# Fitting a nanobody to a DUF4939 domain

A tyrosine on one of the target's helices stood out at this site, because both CDR1 and CDR3 of the starting nanobody leaned against it. The target was a DUF4939 domain-containing protein from Sphaeramia orbicularis, and the binder was a 121-residue VHH. All the interfaces here were computer models, and the effects on binding were predicted from them rather than measured.

Target sequence: MNQLSVQIAQSSLTQVQVPAQPAEPVPSVSSARVPDEPNIPPPNKYSGNPETCRNFFTQIQLIIEAQPRRFSNDSAKIAYVASLLEGPPLSYFNALLEQESPVARSYSRLCAELKRVYDHPVRGWASGG

Starting nanobody: QWQLVESGGGLVQAGGSLRLSCTASGRTLSTLGDGWYRQTAGNEREWVAFILFNGKTNYADSVKGRFTISRDNAKNTVYLQMNSLKPEDTAVYYCARLARLEDEPRPRQYWGQGTPVTVSS

Co-folded model of the target and the binder:
Amino acid sequence: MNQLSVQIAQSSLTQVQVPAQPAEPVPSVSSARVPDEPNIPPPNKYSGNPETCRNFFTQIQLIIEAQPRRFSNDSAKIAYVASLLEGPPLSYFNALLEQESPVARSYSRLCAELKRVYDHPVRGWASGG
Amino acid sequence: QWQLVESGGGLVQAGGSLRLSCTASGRTLSTLGDGWYRQTAGNEREWVAFILFNGKTNYADSVKGRFTISRDNAKNTVYLQMNSLKPEDTAVYYCARLARLEDEPRPRQYWGQGTPVTVSS
Repeated sequence: MNQLSVQIAQSSLTQVQVPAQPAEPVPSVSSARVPDEPNIPPPNKYSGNPETCRNFFTQIQLIIEAQPRRFSNDSAKIAYVASLLEGPPLSYFNALLEQESPVARSYSRLCAELKRVYDHPVRGWASGG
Repeated sequence: QWQLVESGGGLVQAGGSLRLSCTASGRTLSTLGDGWYRQTAGNEREWVAFILFNGKTNYADSVKGRFTISRDNAKNTVYLQMNSLKPEDTAVYYCARLARLEDEPRPRQYWGQGTPVTVSS
């Protein structure tokens, strides 16, 4: 009675389709709707100008409200805001992350904090500026 | 009384250099960073440079390689060295500090009054 050793070779045909790319906002789950939500161009990056602070965050909020599938959680919203920061507000956000501040984990708190700092700065002089 | 006071602005020919200073007075509990912004008539204020409390620096693309931000903690002063100046660098330059003062629970942004810089052709 002969016993044969059977070698089972399994070839993996898995294809990693998604190339490694910088952070791109994509929906995590499919919507029941086709086509996708409206394509709204992002605002310019915000670098801390007090005169444009309110408009920047208003534009962010409008985009988030128009794309509820794309922005289904705070993490997605925070990533979007952070991707549009540069210079001092980005450095401040990074400092909040390094300190493990709960502000950096809440979209509403992050937006409120950045507006508190940049929309209404304090002037330390008595000029009629 | 707490203040940020800029100095060092003026008139300079294109290709020239200026050094701006920003000196803070009053008690500061902690400073997270210092920056420079500039504004031309009829336009939005534009960020120029930032130096973090740990010495890391960031620059706007329009000034990278020409401008250098630095800090002297002993003098409570931040500098902007501006080299290879161009007419488009003409603006009022403002310093801004992200800091906690006494009696402030969280950092706030404080501004100086601005110093004008004119770069002639």

Numbering is sequential along each chain, with no antibody scheme applied. That tyrosine was the target's Tyr92, touched by the binder's Leu32, Leu98 and Pro107. The binder's Trp47 and Phe50 covered target Pro88, while its Gln109 and Trp111 paired backbone to backbone with target Val122.

## Round 1: L101P

The binder's Leu101, in CDR3, had no lasting contact with the target. If I had to sum up the prediction for L101P in a word, it'd be neutral. Proline made no contact either, so the loop apparently tolerated a stiffer backbone here without profiting from it. The starting design stayed.

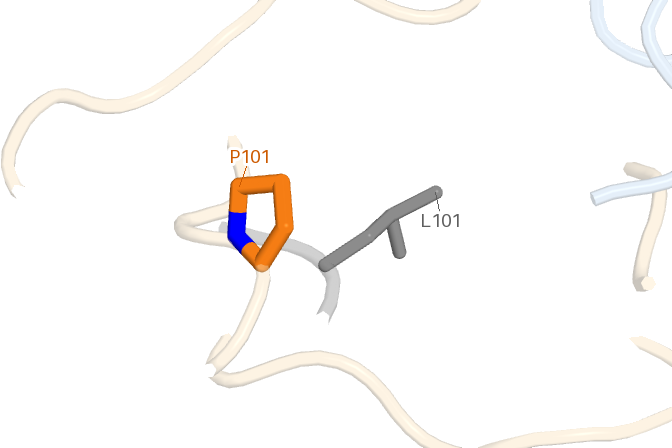
L101P is shown with the old side chain gray and the new one orange; target residues are blue in close-ups, but none is near enough to appear here. Throughout, dashed lines are the polar contacts of just the one model drawn; the discussion ignores those that don't recur across predictions.

## Round 2: L29F/F53Y

Neither Leu29 in CDR1 nor Phe53 in CDR2 touched the target consistently. Introducing L29F/F53Y into the binder increased its predicted affinity, making this the best design so far. Phe29 remained out of contact, and Tyr53 just brushed target Glu98. Such a faint contact hardly explained the gain, and neither substitution was tested alone.

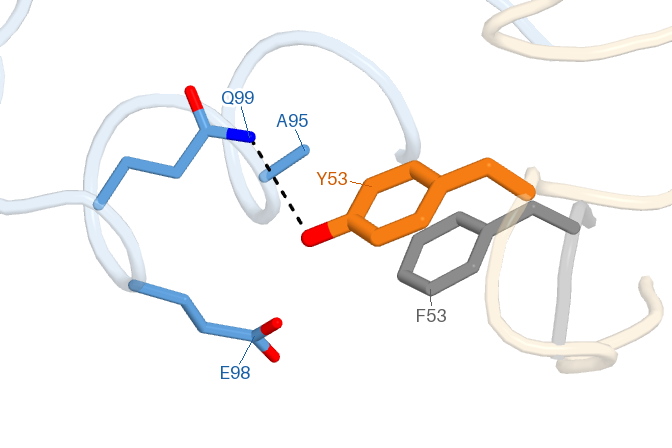
F53Y is shown with target Ala95, Glu98 and Gln99.

## Round 3: F50D/N58L

In CDR2, Phe50 rested on target Pro88 and Ser91, and Asn58 grazed that same serine. My annotation for F50D/N58L, going by the prediction: strongly affinity-reducing. The variant could not be placed reliably on the target and was dropped. Replacing an aromatic ring against proline with a carboxylate probably cost packing and imposed a desolvation penalty, though N58L may have contributed.

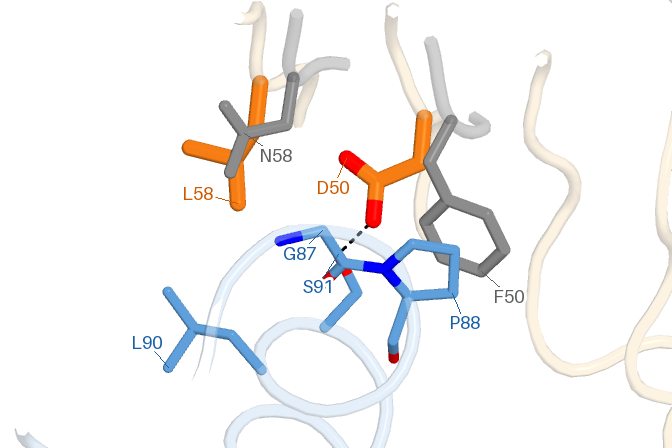
F50D/N58L is shown with target Gly87, Pro88, Leu90 and Ser91.

## Round 4: L98Y/R108T

The binder was changed by L98Y/R108T in CDR3, where Leu98 had touched target Tyr92 and Arg108 had lain against target Val122. What followed for predicted binding was severe impairment, and the pair was discarded. No trustworthy complex emerged to inspect. Tyrosine may have been too bulky at 98, or threonine too short to replace arginine's packing at 108.

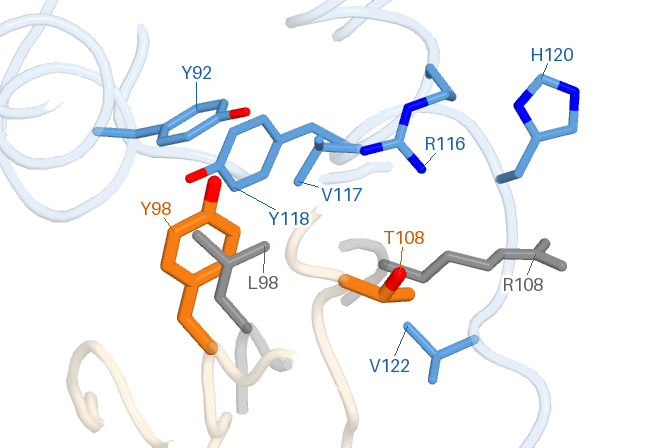
L98Y/R108T is shown with target residues including Tyr92, Arg116 and Val122.

## Round 5: G33Q

Gly33 in CDR1 had no side chain and no regular partner on the target. G33Q strengthened predicted binding and was carried forward. Gln33 lay against target Pro88 and hydrogen-bonded to its backbone, while the binder's Phe50 gained contact with target Gly87. Glutamine likely suited this spot because it could span the gap and offer an amide hydrogen to the proline's carbonyl.

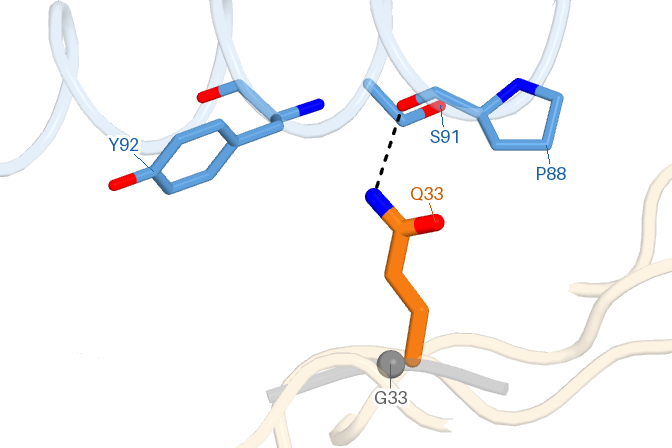
G33Q is shown with target Pro88, Ser91 and Tyr92.

## Round 6: L98F/Q109T

In CDR3, Leu98 sat against target Tyr92, while Gln109 touched target Val117 and shared a backbone hydrogen bond with target Val122. Summed up briefly, the prediction for L98F/Q109T was much worse. It yielded no dependable binding geometry and was rejected. Both variants with an aromatic at 98 had now fared badly, suggesting limited room, but each carried a second substitution. Here, β-branched threonine could also have disturbed the backbone pairing.

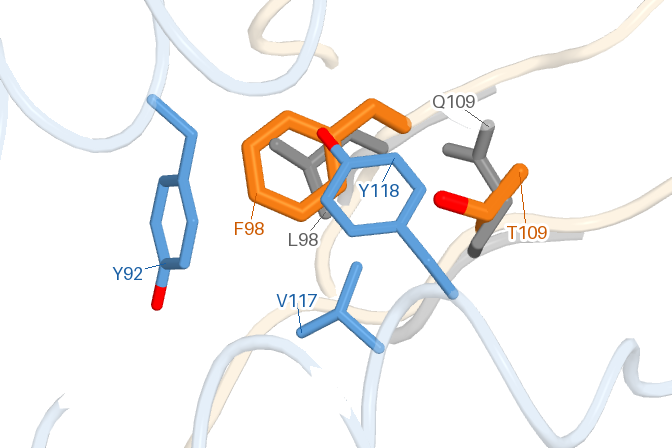
L98F/Q109T is shown with target Tyr92, Val117 and Tyr118.

## Round 7: R106I

Arg106 in CDR3 formed a salt bridge with target Glu113 and lay along target Arg116, despite their like charges. Introducing R106I decreased the binder's computed affinity, so arginine stayed. Ile106 touched both target residues but could not pair with the glutamate's charge. I inferred that the salt bridge was worth more than relief from the neighboring positive charge.

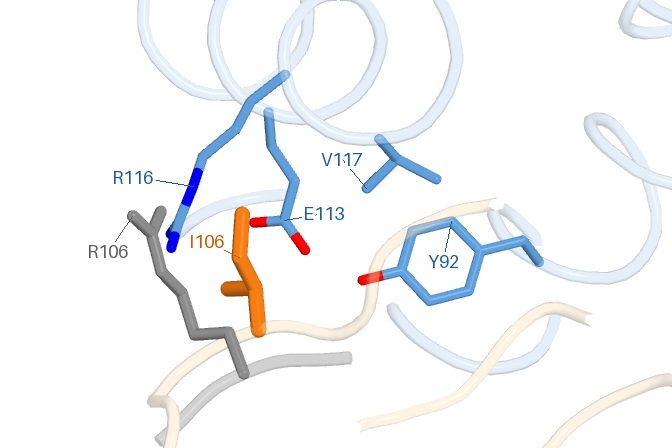
R106I is shown with target Tyr92, Glu113, Arg116 and Val117.

## Round 8: L52T

Leu52 in CDR2 only skimmed target Ser91. The predicted annotation for L52T was affinity-neutral, and it was not kept. Thr52 skimmed the same serine, probably too lightly for the change in polarity to matter. Elsewhere, binder Gln33 gained a hydrogen bond to that serine, and binder Gln3 lost contact with target Trp125.

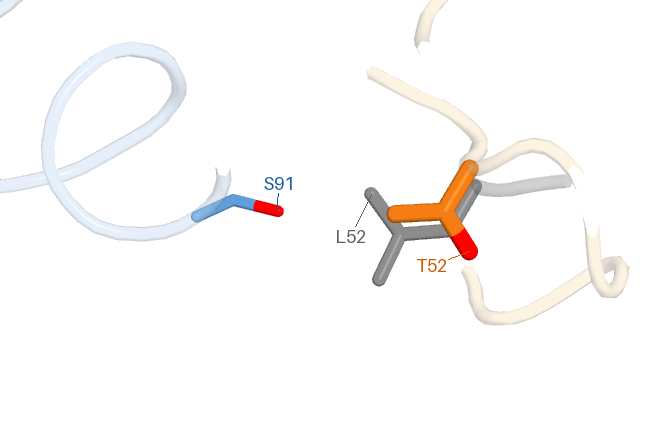
L52T is shown with target Ser91.

## Round 9: E104S/Q109L

CDR3 was changed by E104S/Q109L. Glu104 had no stable target contact, whereas Gln109 met target Val117 and the backbone of target Val122. What followed for modelled binding was no net effect, leaving the best design so far in place. Ser104 stayed out of contact. Leu109 touched target Val117 and Tyr118 but lacked the backbone hydrogen bond.

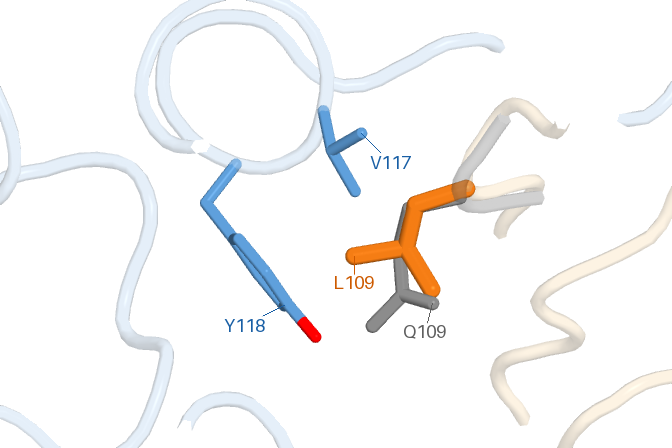
Q109L is shown with target Val117 and Tyr118.

## Round 10: T28S/Q109L

The same replacement of Gln109, beside target Val117 and Val122, came with a substitution at CDR1's noncontacting Thr28. T28S/Q109L left predicted binding essentially unchanged and was not adopted. Ser28 made no contact, and this time Leu109 kept the backbone hydrogen bond while touching target Val117 and Tyr118. Extra hydrophobic contact here therefore seemed to buy little, even with the pairing intact.

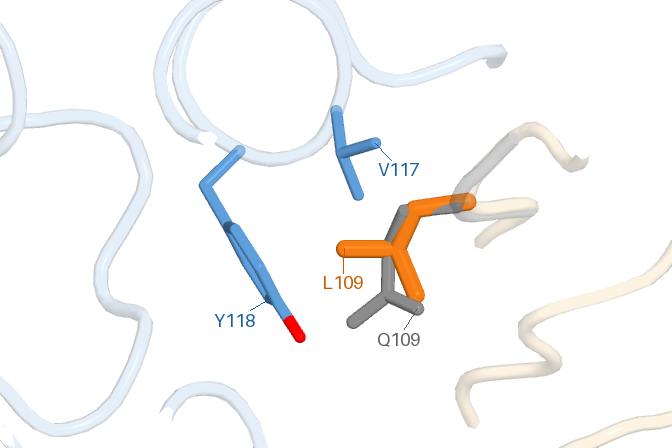
Q109L is shown beside the target's Val117 and Tyr118.

## Round 11: S30D/Y53K

Ser30 in CDR1 had no steady partner, and Tyr53 in CDR2 barely reached target Glu98. In a word, the prediction for S30D/Y53K was better, and it became the best design so far. Neither new residue held a target contact, although binder Gln109 now touched target Pro121. Longer-range attraction between Lys53 and target Glu98 was plausible, but the contacts did not establish a cause or show which substitution mattered.

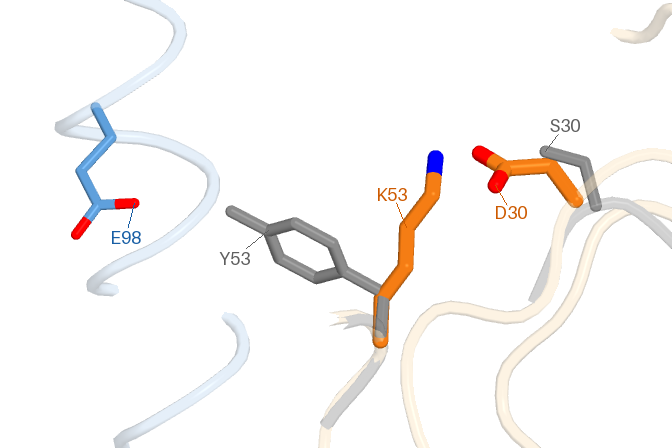
S30D/Y53K is shown with target Glu98.

## Round 12: Q33G/P107A

Gln33 in CDR1 touched and hydrogen-bonded to target Pro88. Pro107 in CDR3 rested on target Tyr92, its backbone hydrogen-bonded to target Arg116. Introducing Q33G/P107A sharply decreased predicted affinity, and the pair was dropped.

Gly33 lost the Pro88 contacts, while Ala107 kept both of proline's interactions. Undoing the gain from round 5 probably explained part of the loss. Alanine may also have loosened a loop that proline had held in shape.

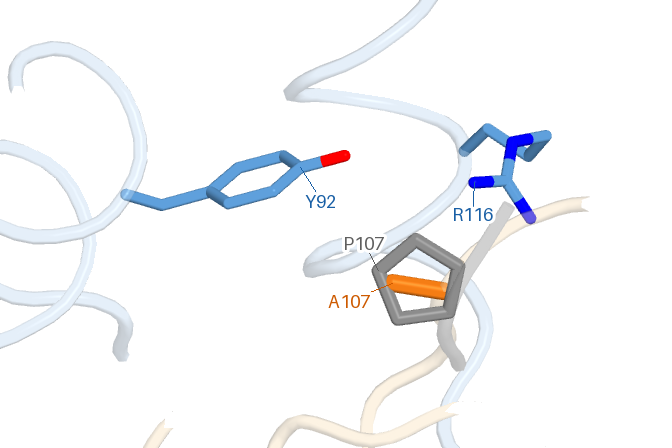
P107A is shown with target Tyr92 and Arg116.

## Round 13: Q109M

Gln109 in CDR3 now touched target Val117 and Pro121, besides pairing with target Val122. My annotation for Q109M, as computed: affinity-neutral, so glutamine stayed. Met109 kept the pairing and the Val117 contact but traded target Pro121 for Tyr118, while binder Arg108 lost its contact with Val122. As with leucine, the packing seemed to shift without improving.

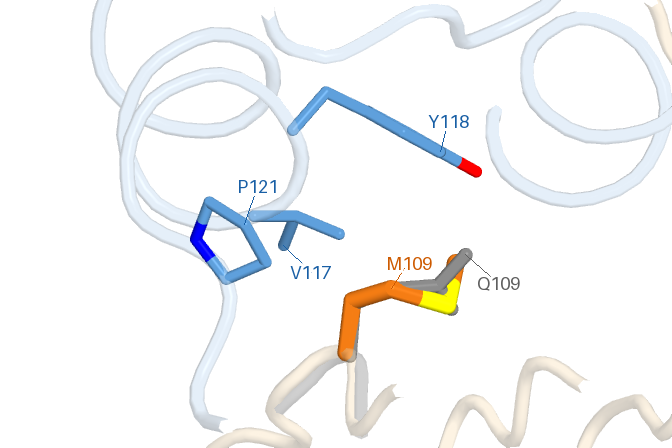
Q109M is shown with target Val117, Tyr118 and Pro121.

## Round 14: L52W/R108E

The binder was changed by L52W/R108E. Leu52 in CDR2 had grazed target Ser91, and Arg108 in CDR3 had touched target Val122 near the like-charged target Arg116. What followed for predicted binding was impairment, and neither substitution was kept.

The new contacts looked attractive: Trp52 lay against target Ser91, Tyr92 and Ala95, and Glu108 formed a salt bridge with Arg116 while still touching Val122. They did not explain the loss. Strain from the indole or the cost of desolvating glutamate may have outweighed them.

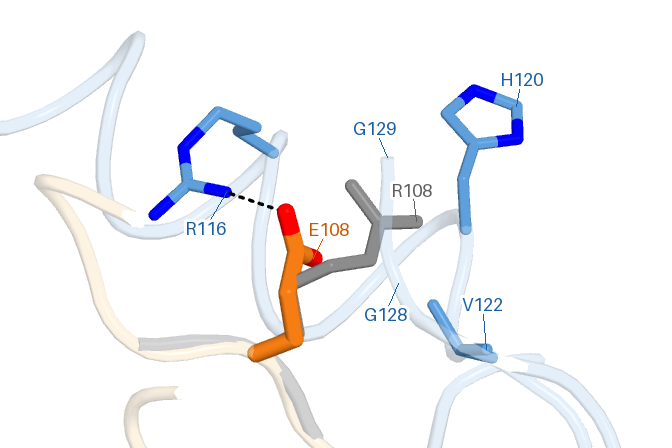
R108E is shown with target residues including Arg116, His120 and Val122.

## Round 15: Q33G/R106H

Gln33 in CDR1 held target Pro88, and Arg106 in CDR3 bridged to target Glu113 alongside target Arg116. Q33G/R106H weakened modelled binding and was set aside. Gly33 made no contact, His106 touched Arg116 without a salt bridge to Glu113, and binder Pro107 lost its backbone hydrogen bond to Arg116. Given rounds 5 and 7, both substitutions probably contributed.

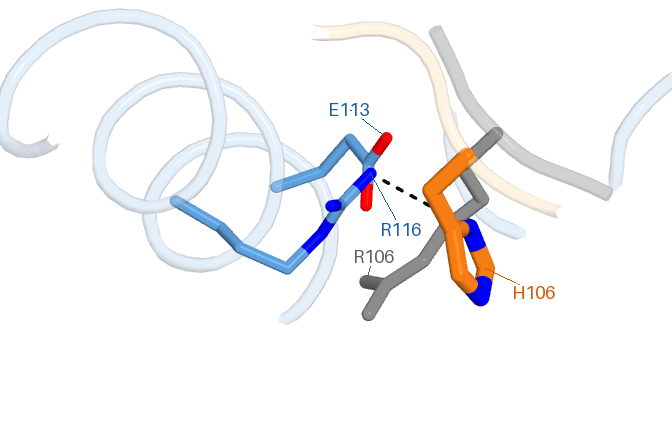
R106H is shown with target Glu113 and Arg116.

## Round 16: Q33F/R106D

This pair again replaced the binder's Gln33 and Arg106, the partners of target Pro88 and Glu113. My one-word summary of the prediction for Q33F/R106D would be worse, and it was not carried forward. Phe33 settled against target Ser91 and Tyr92 with no hydrogen bond to Pro88, and Asp106 only brushed target Arg116. The new aromatic packing apparently could not make up for the lost polar interactions.

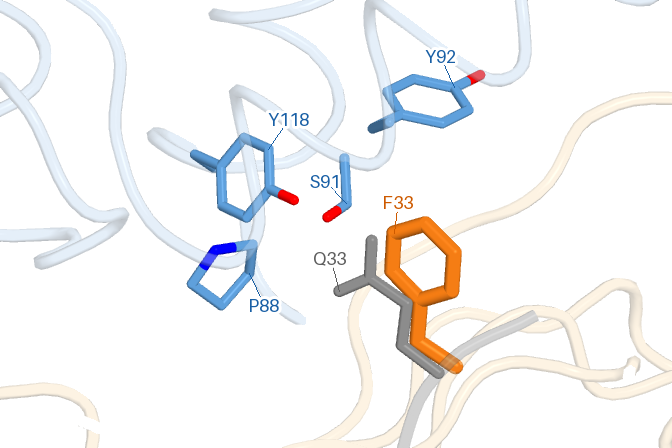
Q33F is shown with target Pro88, Ser91, Tyr92 and Tyr118.

## Round 17: R108M/Q109F

In CDR3, Arg108 lay against target Val122, and Gln109 paired with that residue's backbone while touching target Val117 and Pro121. Introducing R108M/Q109F decreased expected affinity, so the best design so far stood. Met108 only grazed target Arg116 and Val122, while Phe109 kept the pairing and touched target Val117 and Tyr118. Looser packing at 108 may have mattered, but round 13 lost that contact without penalty, so phenylalanine's bulk was also a suspect.

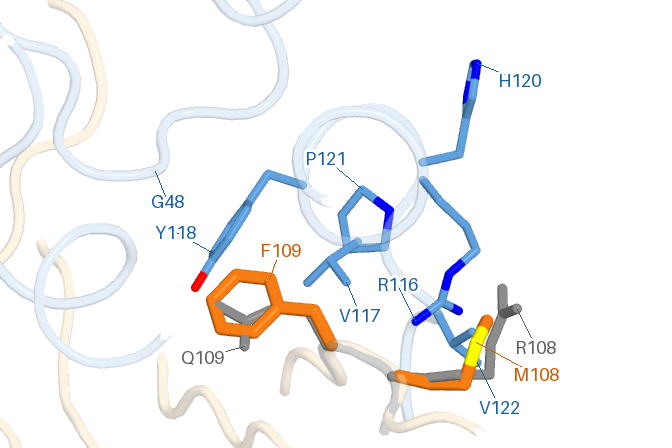
R108M/Q109F is shown with target residues including Arg116, Val117, Tyr118, Pro121 and Val122.

## The final design: L29F/S30D/G33Q/F53K

The overall best design came from round 11. Its predicted binding was far better than the starting nanobody's, and its interface was modelled with confidence.

Final nanobody: QWQLVESGGGLVQAGGSLRLSCTASGRTFDTLQDGWYRQTAGNEREWVAFILKNGKTNYADSVKGRFTISRDNAKNTVYLQMNSLKPEDTAVYYCARLARLEDEPRPRQYWGQGTPVTVSS

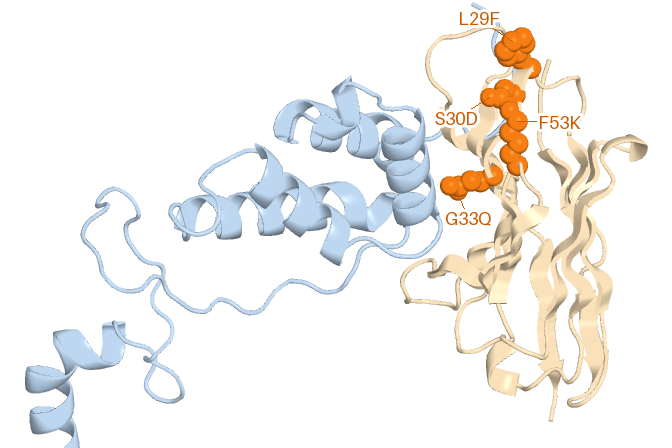
The final complex is shown with the target pale blue, the binder pale orange and the side chains that differ from the start as orange spheres.

## What this target wanted from a binder

Around target Pro88, the predictions favored aromatic cover from the binder's Tyr37, Trp47 and Phe50, plus a glutamine at 33 to reach the target backbone. G33Q was the only gain traced to a single substitution. Phe29, Asp30 and Lys53 arrived in favorable pairs but made no steady target contacts.

At target Tyr92, the favored designs kept the nonpolar Leu32, Leu98 and Pro107. Target Glu113 was best served by a long, positive arginine at binder position 106. Along target Val122, the binder's Arg108 through Trp111 supplied packing and backbone pairing, with position 109 accepting glutamine, leucine or methionine about equally.

The predictions argued against giving up Gln33 or Arg106. With less certainty, since these came in pairs, they also disfavored an acid at 50, aromatics at 98, tryptophan at 52, alanine at 107, replacing Arg108, and threonine or phenylalanine at 109. Overall, they favored preserving the existing packing and adding a well-placed hydrogen bond over adding bulk within the interface.